The target is a MIP18 family-like domain-containing protein: MTAALDTEQIRTALRKVVDPEVGANIVDLGLIYRIEFDAPGKLLIEMTMTSPACPMGEMIVDDAYAELERVLPADCQPEIRLVWEPPWAPSMMSEKCRLSLGWNEADSA

The starting binder is a nanobody, numbered sequentially along its chain: QVQLQESGGGLVQAGGSLRLSCAASGSISSKYIGTWYRQAPGKQREWVATMYVDGGTKYASSVEGRFTLSRDNAKNTVYLQMNSLKPEDTAVYYCNLLDPYGHYWGQGTQVTVSS

Predicted structure:
């Protein structure tokens, strides 16, 4: 039935989700570890947070589900799993994200 | 190791003011992002405010206009000036610093606003 969106379309939707602590979207922060279409109508997303102690986790996951609902066909069931390995580090941010935060290329090496 | 210490909390009457400090010890880049969050008893933690490397700031709508971030880069310290305090501001306040190399968390300081 569903010709699912490709992974880049999923990333585009997720770029609308912002971590207000850092002020950057969760894709550019490097929080999305895996996007997989397991079976027809099933989408698995593995993501992390900047820290296991991050107080924003539930809100960010809820926002991510809301954005996915806006783009996914009604017969596609997304599942978001929080994972903690590998631990997130600032080096996982995109170069564009690091520069927008005020970190130059030497800081990001 | 980088360690963060929050201070400046306490008991204050509604309408009063407090200034919280978050001081980093150890090696941290001068290019850091400083964030405050808070947690009231029995409630989820919430984001309060962030100061970026360039000095720009963002605030949660519940505190905008009443709370102000500032910093002293020579001391690697971020301050949260809290004015017009309300009983709803009662919480443990936590500091978080993020630099290009690491992410650091403090232990928290209690703020109690009596009516």
């Amino acid at each position: 039935m569903t010709a699912a969106l490709d992974t880049e379309q999923i990333r585009t939707a997720l770029r609308k989700v912002v971590d207000p602590e850092v002020g950057a979207n969760i894709v550019d922060l490097g929080l999305i570890y895996r996007i997989e279409f397991d079976a027809p109508g099933k989408l698995l997303i593995e993501m992390t947070m900047t820290s296991p102690a991050c107080p924003m986790g539930e809100m960010i996951v809820d926002d991510a589900y809301a954005e996915l609902e806006r783009v996914l066909p009604a017969d596609c069931q997304p599942e978001i799993r929080l994972v903690w390995e590998p631990p997130w580090a600032p080096s996982m941010m995109s170069e564009k994200c690091r520069l927008s935060l005020g970190w130059n290329e030497a800081d990001s090496a | 190791q980088v360690q963060l210490q929050e201070s400046g909390g306490g008991l204050v009457q509604a309408g009063g003011s407090l200034r919280l400090s978050c001081a980093a010890s150890g090696s941290i880049s001068s290019k850091y992002i400083g964030t405050w969050y808070r947690q009231a008893p029995g409630k989820q933690r919430e984001w309060v405010a962030t100061m970026y490397v360039d000095g720009g700031t963002k605030y949660a709508s519940s505190v905008e206009g009443r709370f102000t971030l500032s910093r002293d880069n020579a001391k690697n310290t971020v301050y949260l000036q809290m004015n017009s305090l309300k009983p709803e501001d009662t919480a443990v306040y936590y500091c978080n610093l993020l630099d290009p190399y690491g992410h650091y968390w403090g232990q928290g300081t209690q703020v109690t606003v009596s009516s």

All structures and binding changes here are computed predictions, not laboratory measurements.

Do the mutations threonine 35 to phenylalanine, tyrosine 52 to phenylalanine and glycine 102 to aspartate weaken the interaction? No, it is predicted to tighten, and this design becomes the incumbent. In CDR1, Phe35 gives up a hydrogen bond to the backbone of the target's Glu21 but packs against both Glu21 and Val22. In CDR2, Phe52 keeps the target's Val22 and trades Gly23 for Leu101, while Asp102 in CDR3 only grazes the target. Better hydrophobic packing may explain the gain, though no single mutation can claim it.

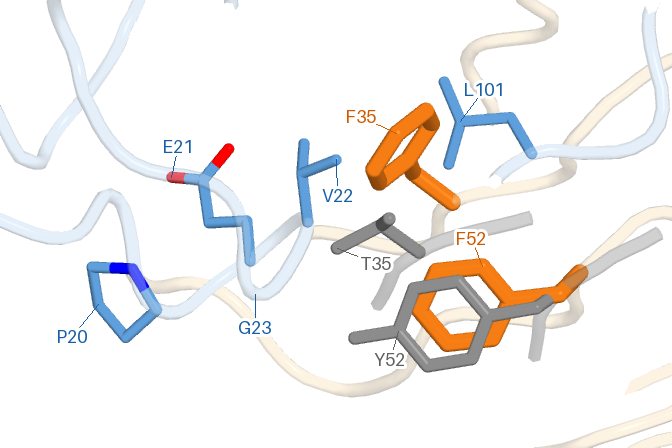
Tyrosine 52 and threonine 35 to phenylalanine near the target's Glu21, Val22 and Leu101, with old side chains gray, new ones orange and target residues blue. The close-ups each come from a single predicted structure, whose polar contacts are dashed; the text follows the consensus of the predictions, so the two can differ.

Is lysine 31 to tryptophan with isoleucine 33 to valine an upgrade or a downgrade? A large predicted downgrade, with no reliable pose. In CDR1, Lys31 forms a salt bridge with the target's Asp107, and Ile33 rests on its Leu101 and Trp103. Removing the charge and shortening the hydrophobic side chain could each be costly.

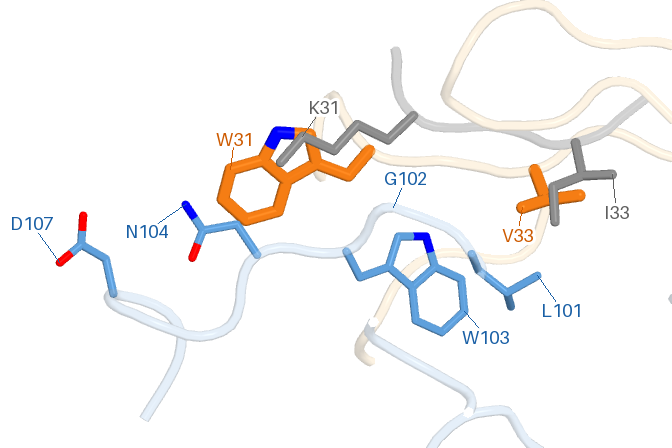
Lysine 31 to tryptophan and isoleucine 33 to valine, with the target's Leu101, Trp103 and Asp107.

Is binding worse or better with leucine 98 to tyrosine, tyrosine 101 to histidine and aspartate 102 to asparagine, all in CDR3? Worse, the model predicts. Tyr98 keeps leucine's packing on the target's Trp88, Pro90 and Trp103, adding Met93 and a hydrogen bond to the target's Thr50. His101 hydrogen bonds to the backbone of the target's Asp107 and Ala109 but shifts its packing from Asp107 to Ser108. These contacts do not explain the decline.

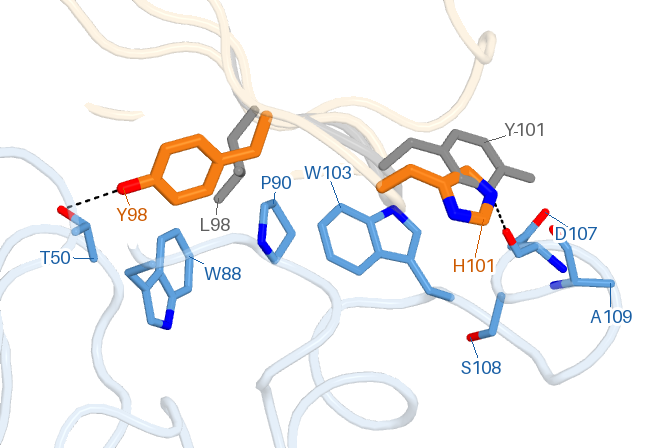
Leucine 98 to tyrosine and tyrosine 101 to histidine, with the target's Thr50, Trp88 and Asp107.

With isoleucine 33 to valine, threonine 50 to isoleucine and leucine 98 to isoleucine, does the variant bind less well than the incumbent? Yes, far less well in the prediction, which finds no convincing placement. Isoleucine lacks the hydroxyl that the binder's Thr50, in CDR2, offers to the backbone of the target's Glu21. The other mutations reshape side chains that both lean on the target's Trp103, so the cause is uncertain.

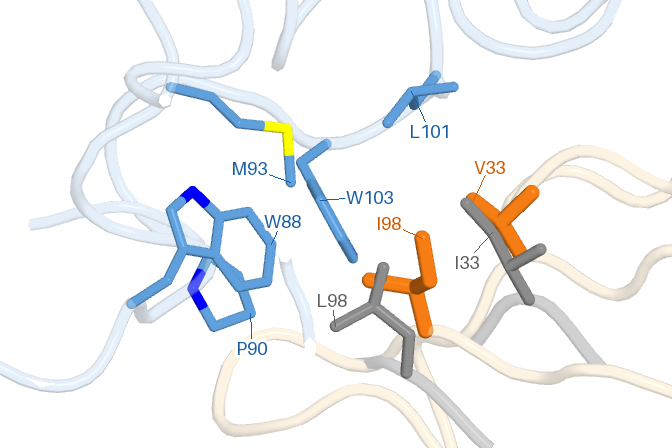
Leucine 98 to isoleucine and isoleucine 33 to valine, with the target's Trp88, Leu101 and Trp103.

Do phenylalanine 35 to tyrosine, threonine 50 to isoleucine and proline 100 to glutamate favour binding or disfavour it? They are predicted to disfavour it strongly, leaving the pose unresolved. The binder again loses its Thr50 hydroxyl, while gaining one beside the target's Val22. Its Pro100 packs against the target's Trp103 and Asp107, where glutamate might bring like charges together.

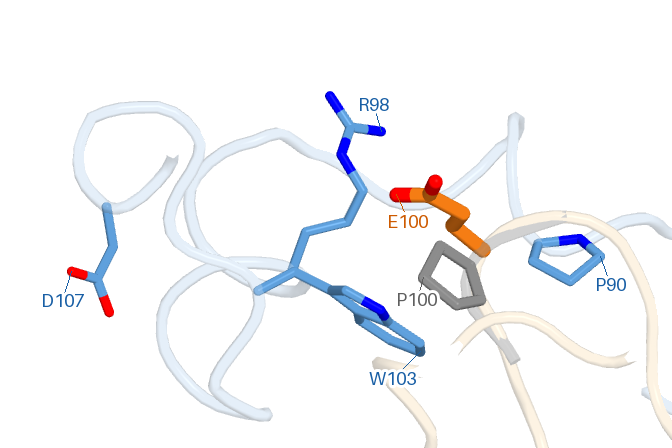
Proline 100 to glutamate, with the target's Arg98, Trp103 and Asp107.

Do phenylalanine 35 to glutamate and tyrosine 101 to proline hurt or help? They hurt modelled binding badly, and no dependable pose emerges. Glu35 would put an acid near the target's Glu21. Proline, with neither a hydroxyl nor a backbone NH, is probably a poor substitute for Tyr101, which hydrogen bonds to the backbone of the target's Asp107.

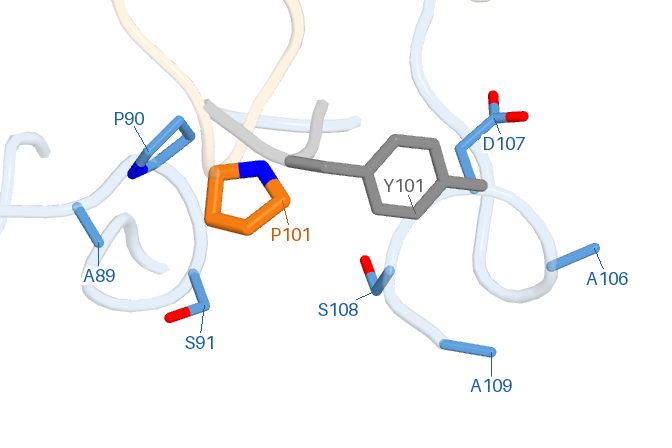
Tyrosine 101 to proline, laid onto the earlier design's pose near the target's Asp107 and Ser108.

Do phenylalanine 35 to leucine, phenylalanine 52 to isoleucine and lysine 58 to serine weaken the interaction? Yes, it is predicted to weaken. Leu35 and Ile52 both lose the target's Val22, and Ser58 loses lysine's hydrogen bond to the backbone of the target's Pro20. The binder's Val53 picks up contacts around the target's Leu101, apparently too little to compensate. Reach seems to matter here as well as hydrophobicity.

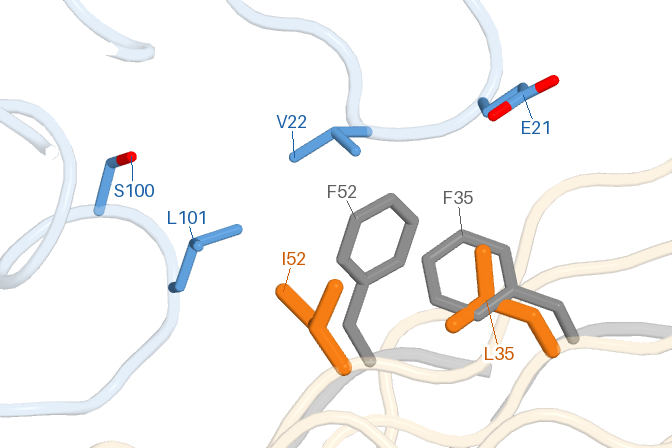
Phenylalanine 52 to isoleucine and phenylalanine 35 to leucine, with the target's Glu21, Val22 and Leu101.

Is leucine 98 to phenylalanine with proline 100 to glycine an upgrade or a downgrade? A steep computed downgrade, without a trustworthy pose. Both original residues pack on the target's Trp103. Glycine removes proline's ring and may loosen CDR3, so phenylalanine cannot be judged separately.

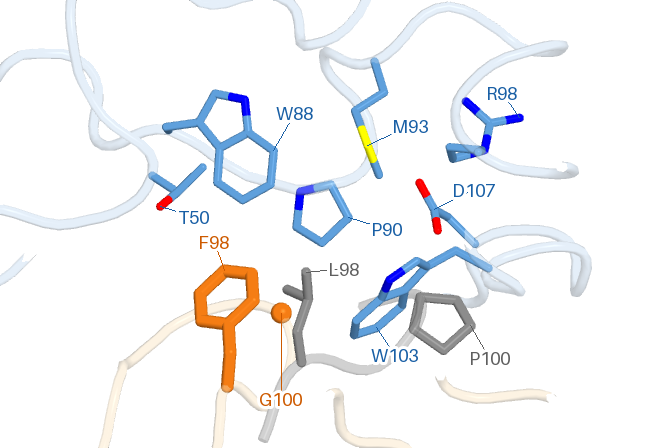
Leucine 98 to phenylalanine and proline 100 to glycine, with the target's Trp88, Pro90 and Trp103.

Is binding worse or better with isoleucine 33 to proline, phenylalanine 52 to histidine and proline 100 to tyrosine? Much worse by prediction, with no settled binding mode. All three original residues meet the target's Leu101 or Trp103. Proline could distort the backbone at 33, histidine is more polar than phenylalanine, and tyrosine may not fit where Pro100 sits.

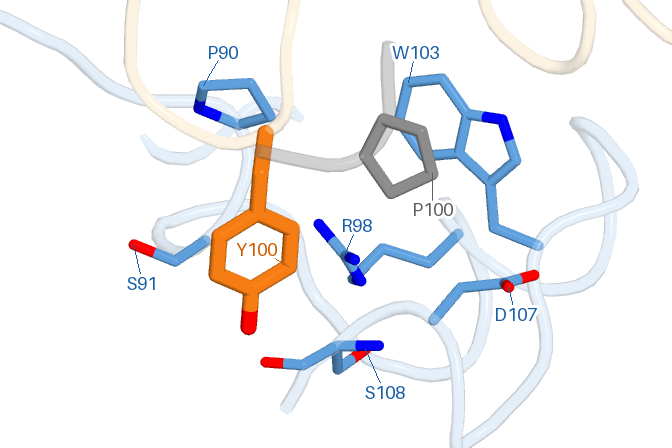
Proline 100 to tyrosine, laid onto the earlier design's pose near the target's Arg98, Trp103 and Asp107.

With phenylalanine 35 to threonine, lysine 58 to histidine and tyrosine 101 to aspartate, does the variant bind less well than the incumbent? Yes, it is expected to bind far less well, and its placement is uncertain. The binder loses a ring against the target's Val22 and the long side chain that reaches Pro20. Asp101 may also repel the target's Asp107.

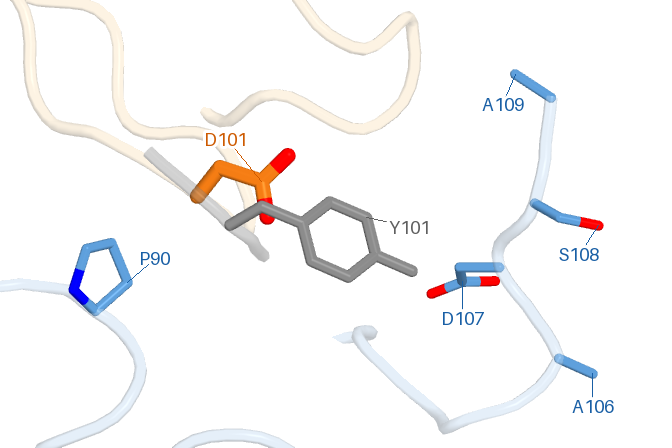
Tyrosine 101 to aspartate, with the target's Pro90, Asp107 and Ser108.

Do leucine 98 to arginine and aspartate 102 to asparagine favour binding or disfavour it? They sharply disfavour predicted binding, and no credible pose remains. Since the binder's position 102 only skims the target, arginine is the likelier cause: it would bury a charge among the target's Trp88, Pro90 and Trp103.

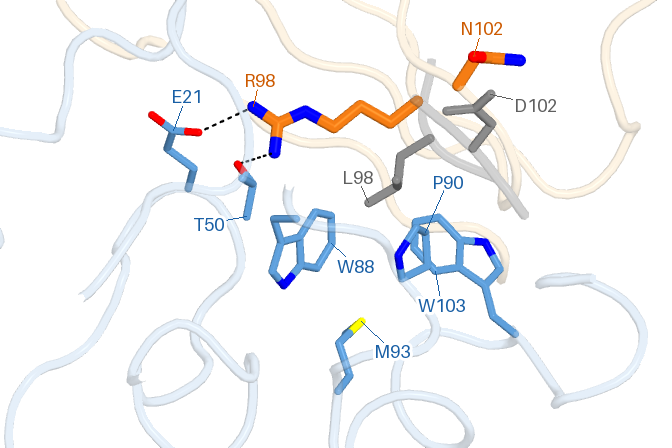
Leucine 98 to arginine and aspartate 102 to asparagine, with the target's Trp88, Pro90 and Trp103.

Do phenylalanine 35 to threonine, aspartate 102 to glycine and histidine 103 to phenylalanine hurt or help? They hurt considerably in the model. Thr35 regains its hydrogen bond to the target's Glu21 but loses Val22. In CDR3, Phe103 adds packing on the target's Glu21 and Trp88 but cannot keep histidine's hydrogen bond to the backbone of the target's Thr50. The binder's own Thr50 also lets go of Glu21, suggesting a wider disturbance.

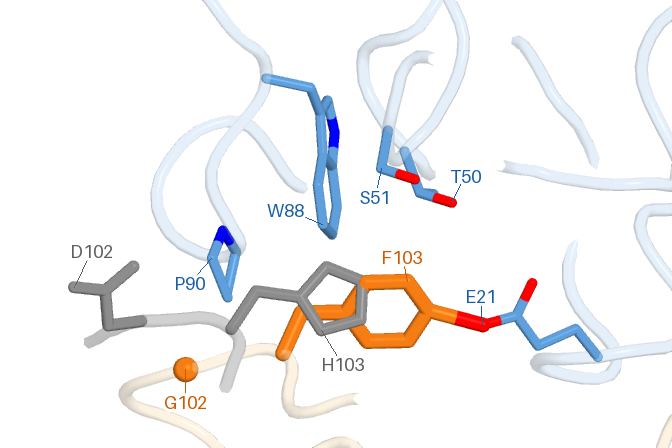
Histidine 103 to phenylalanine and aspartate 102 to glycine, with the target's Glu21, Thr50 and Trp88.

Do aspartate 102 to threonine and histidine 103 to tryptophan weaken the interaction? No, the predicted interaction is essentially unaffected, and the incumbent stays. The binder's new tryptophan keeps the hydrogen bond to the target's Thr50 and adds packing on Ser51, while its Lys58 releases the target's Pro20. A ring NH, shared by histidine and tryptophan but absent from phenylalanine, may be what this position needs.

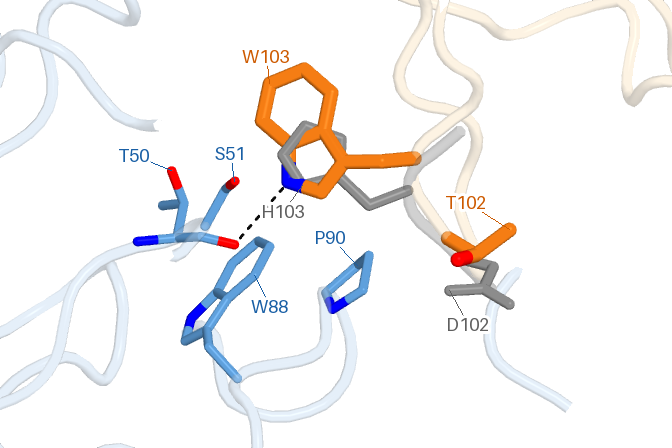
Histidine 103 to tryptophan and aspartate 102 to threonine, with the target's Thr50 and Ser51.

Is the variant with isoleucine 33 to valine, phenylalanine 52 to aspartate and aspartate 102 to glutamate an upgrade or a downgrade? A major predicted downgrade, with no clear pose. Asp52 would replace a ring with a charge against the target's hydrophobic Val22 and Leu101. Val33 again accompanies a large loss, though never on its own.

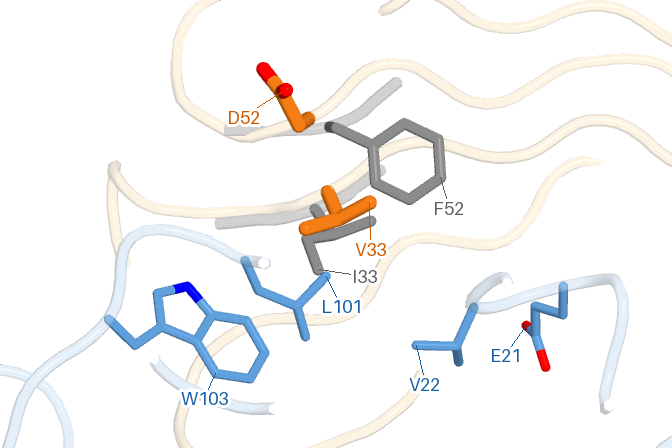
Isoleucine 33 to valine and phenylalanine 52 to aspartate, with the target's Val22, Leu101 and Trp103.

Is binding worse or better with aspartate 99 to glutamine and aspartate 102 to methionine? Worse, as computed. Both CDR3 positions make only glancing contact before and after. Between them, Tyr101 leaves the target's Asp107 for Ser91, Arg98 and Ser108, so the effect may be indirect, through the loop's shape.

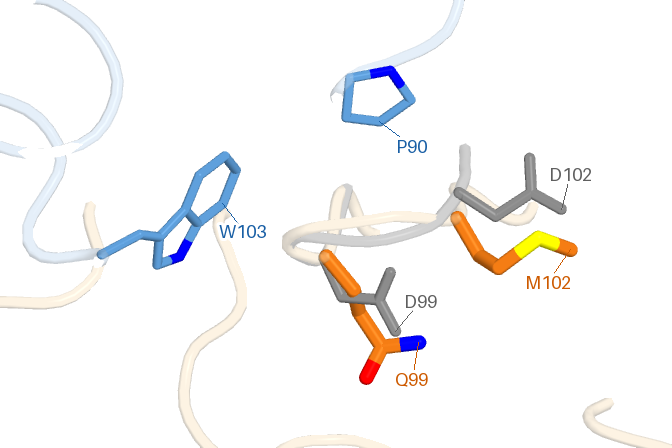
Aspartate 99 to glutamine and aspartate 102 to methionine, with the target's Pro90 and Trp103.

With isoleucine 33 to leucine and aspartate 99 to methionine, does the variant bind less well than the incumbent? No, it is predicted to bind better and takes over as incumbent. Leu33 keeps the target's Leu101 and Trp103, and Met99 remains peripheral. The binder's Tyr101 gains packing and a hydrogen bond at the target's Ser108, and its Arg45 packs on the target's Ala53, although Phe52 slips off the target's Leu101. A subtle improvement in fit is plausible, from either mutation or both.

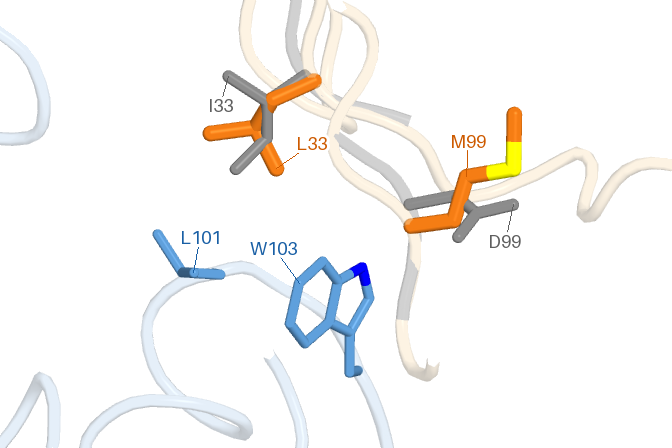
Isoleucine 33 to leucine and aspartate 99 to methionine, with the target's Leu101 and Trp103.

Does leucine 33 to glutamine favour binding or disfavour it? It heavily disfavours modelled binding, and the pose becomes unreliable. This lone mutation places a polar amide of similar size against the target's Leu101 and Trp103, which suggests that the site needs a hydrophobic partner.

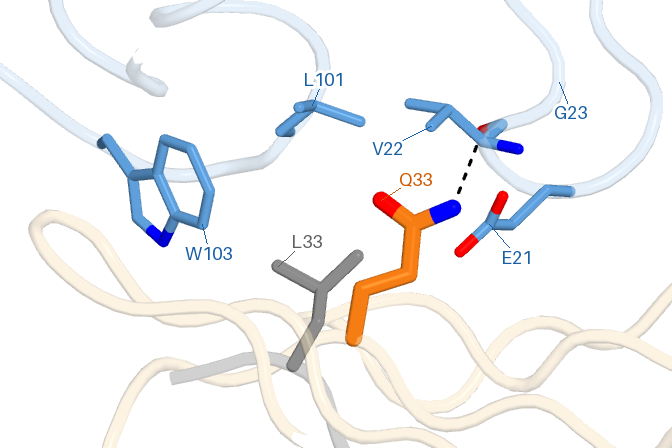
Leucine 33 to glutamine, with the target's Val22, Leu101 and Trp103.

Does leucine 98 to tryptophan hurt or help? It helps predicted binding, giving a new incumbent. Trp98 keeps the target's Trp88 and Met93, leaves Pro90 and Trp103, and reaches its Val22, Leu29 and Thr50. The binder's Phe52 and Val53 also regain the target's Leu101 and Trp103, respectively. The gain belongs to this mutation, probably because the indole fills a hollow that leucine only partly occupies. Tyrosine and phenylalanine fared poorly here, but both came with other mutations.

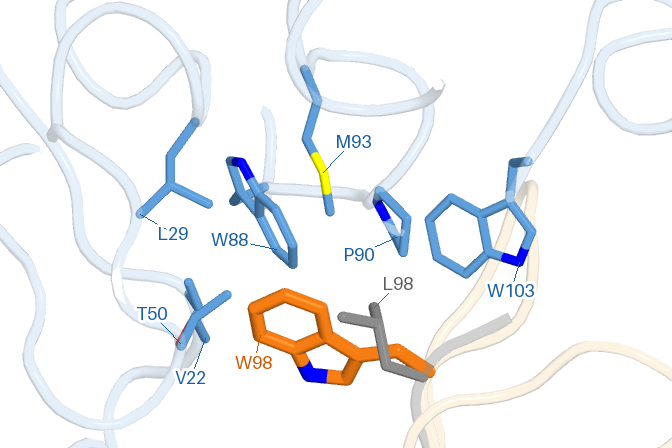
Leucine 98 to tryptophan, with the target's Val22, Leu29, Thr50, Trp88 and Met93.

Do phenylalanine 52 to tyrosine, tryptophan 98 to leucine and methionine 99 to aspartate weaken the interaction? Yes, the prediction is weaker, and the incumbent stands. Tyr52 hydrogen bonds to the backbone of the target's Val22 but loses Leu101. Leu98 withdraws from the target's Val22, Leu29, Thr50 and Met93, while Asp99 stays at the margin. Undoing the previous round's gain probably accounts for at least part of the loss.

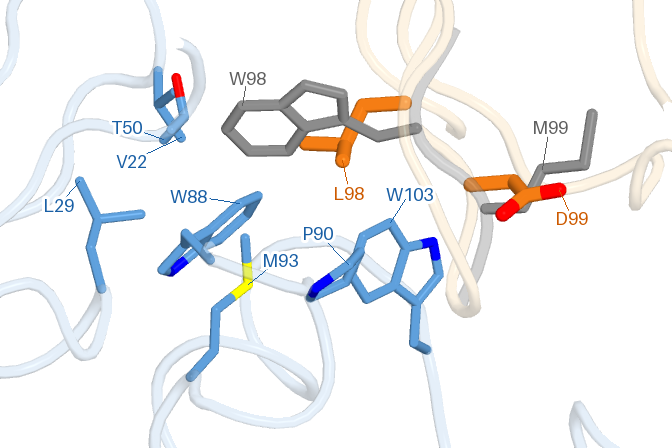
Tryptophan 98 to leucine and methionine 99 to aspartate, with the target's Val22, Leu29, Trp88 and Trp103.

The best design overall carries Leu33, Phe35, Phe52, Trp98, Met99 and Asp102. Its predicted binding is far better than that of the starting nanobody, with moderate confidence in the interface.

Its sequence is: QVQLQESGGGLVQAGGSLRLSCAASGSISSKYLGFWYRQAPGKQREWVATMFVDGGTKYASSVEGRFTLSRDNAKNTVYLQMNSLKPEDTAVYYCNLWMPYDHYWGQGTQVTVSS

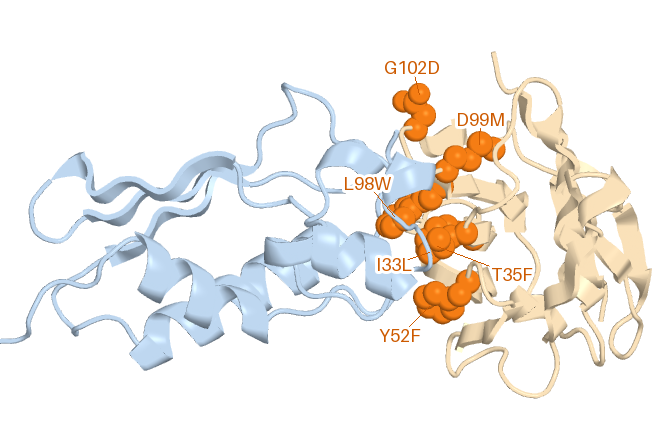
The final complex, with the target pale blue, the binder pale orange and side chains that differ from the start as orange spheres.

Against this target, the predictions favour a hydrophobic centre. The clearest evidence supports tryptophan at binder position 98, among the target's Val22, Leu29 and Trp88, and a nonpolar residue such as leucine at 33, against the target's Leu101 and Trp103. Grouped mutations also point to phenylalanines at 35 and 52, covering the target's Val22, and proline at 100, against its Trp103.

Around that centre, the favoured designs keep polar anchors: Lys31 for the target's Asp107, the binder's Thr50 and Lys58 for the target's backbone at Glu21 and Pro20, Tyr101 near the target's Ser108, and a ring with an NH at binder position 103. The framework's Tyr37, Arg45, Trp47 and Trp105 also make contact but are untested, while positions 99 and 102 seem to act indirectly. The predictions argue against polar or shortened side chains at 33, charges in the hydrophobic centre, acids facing the target's Glu21 or Asp107, and replacing Pro100.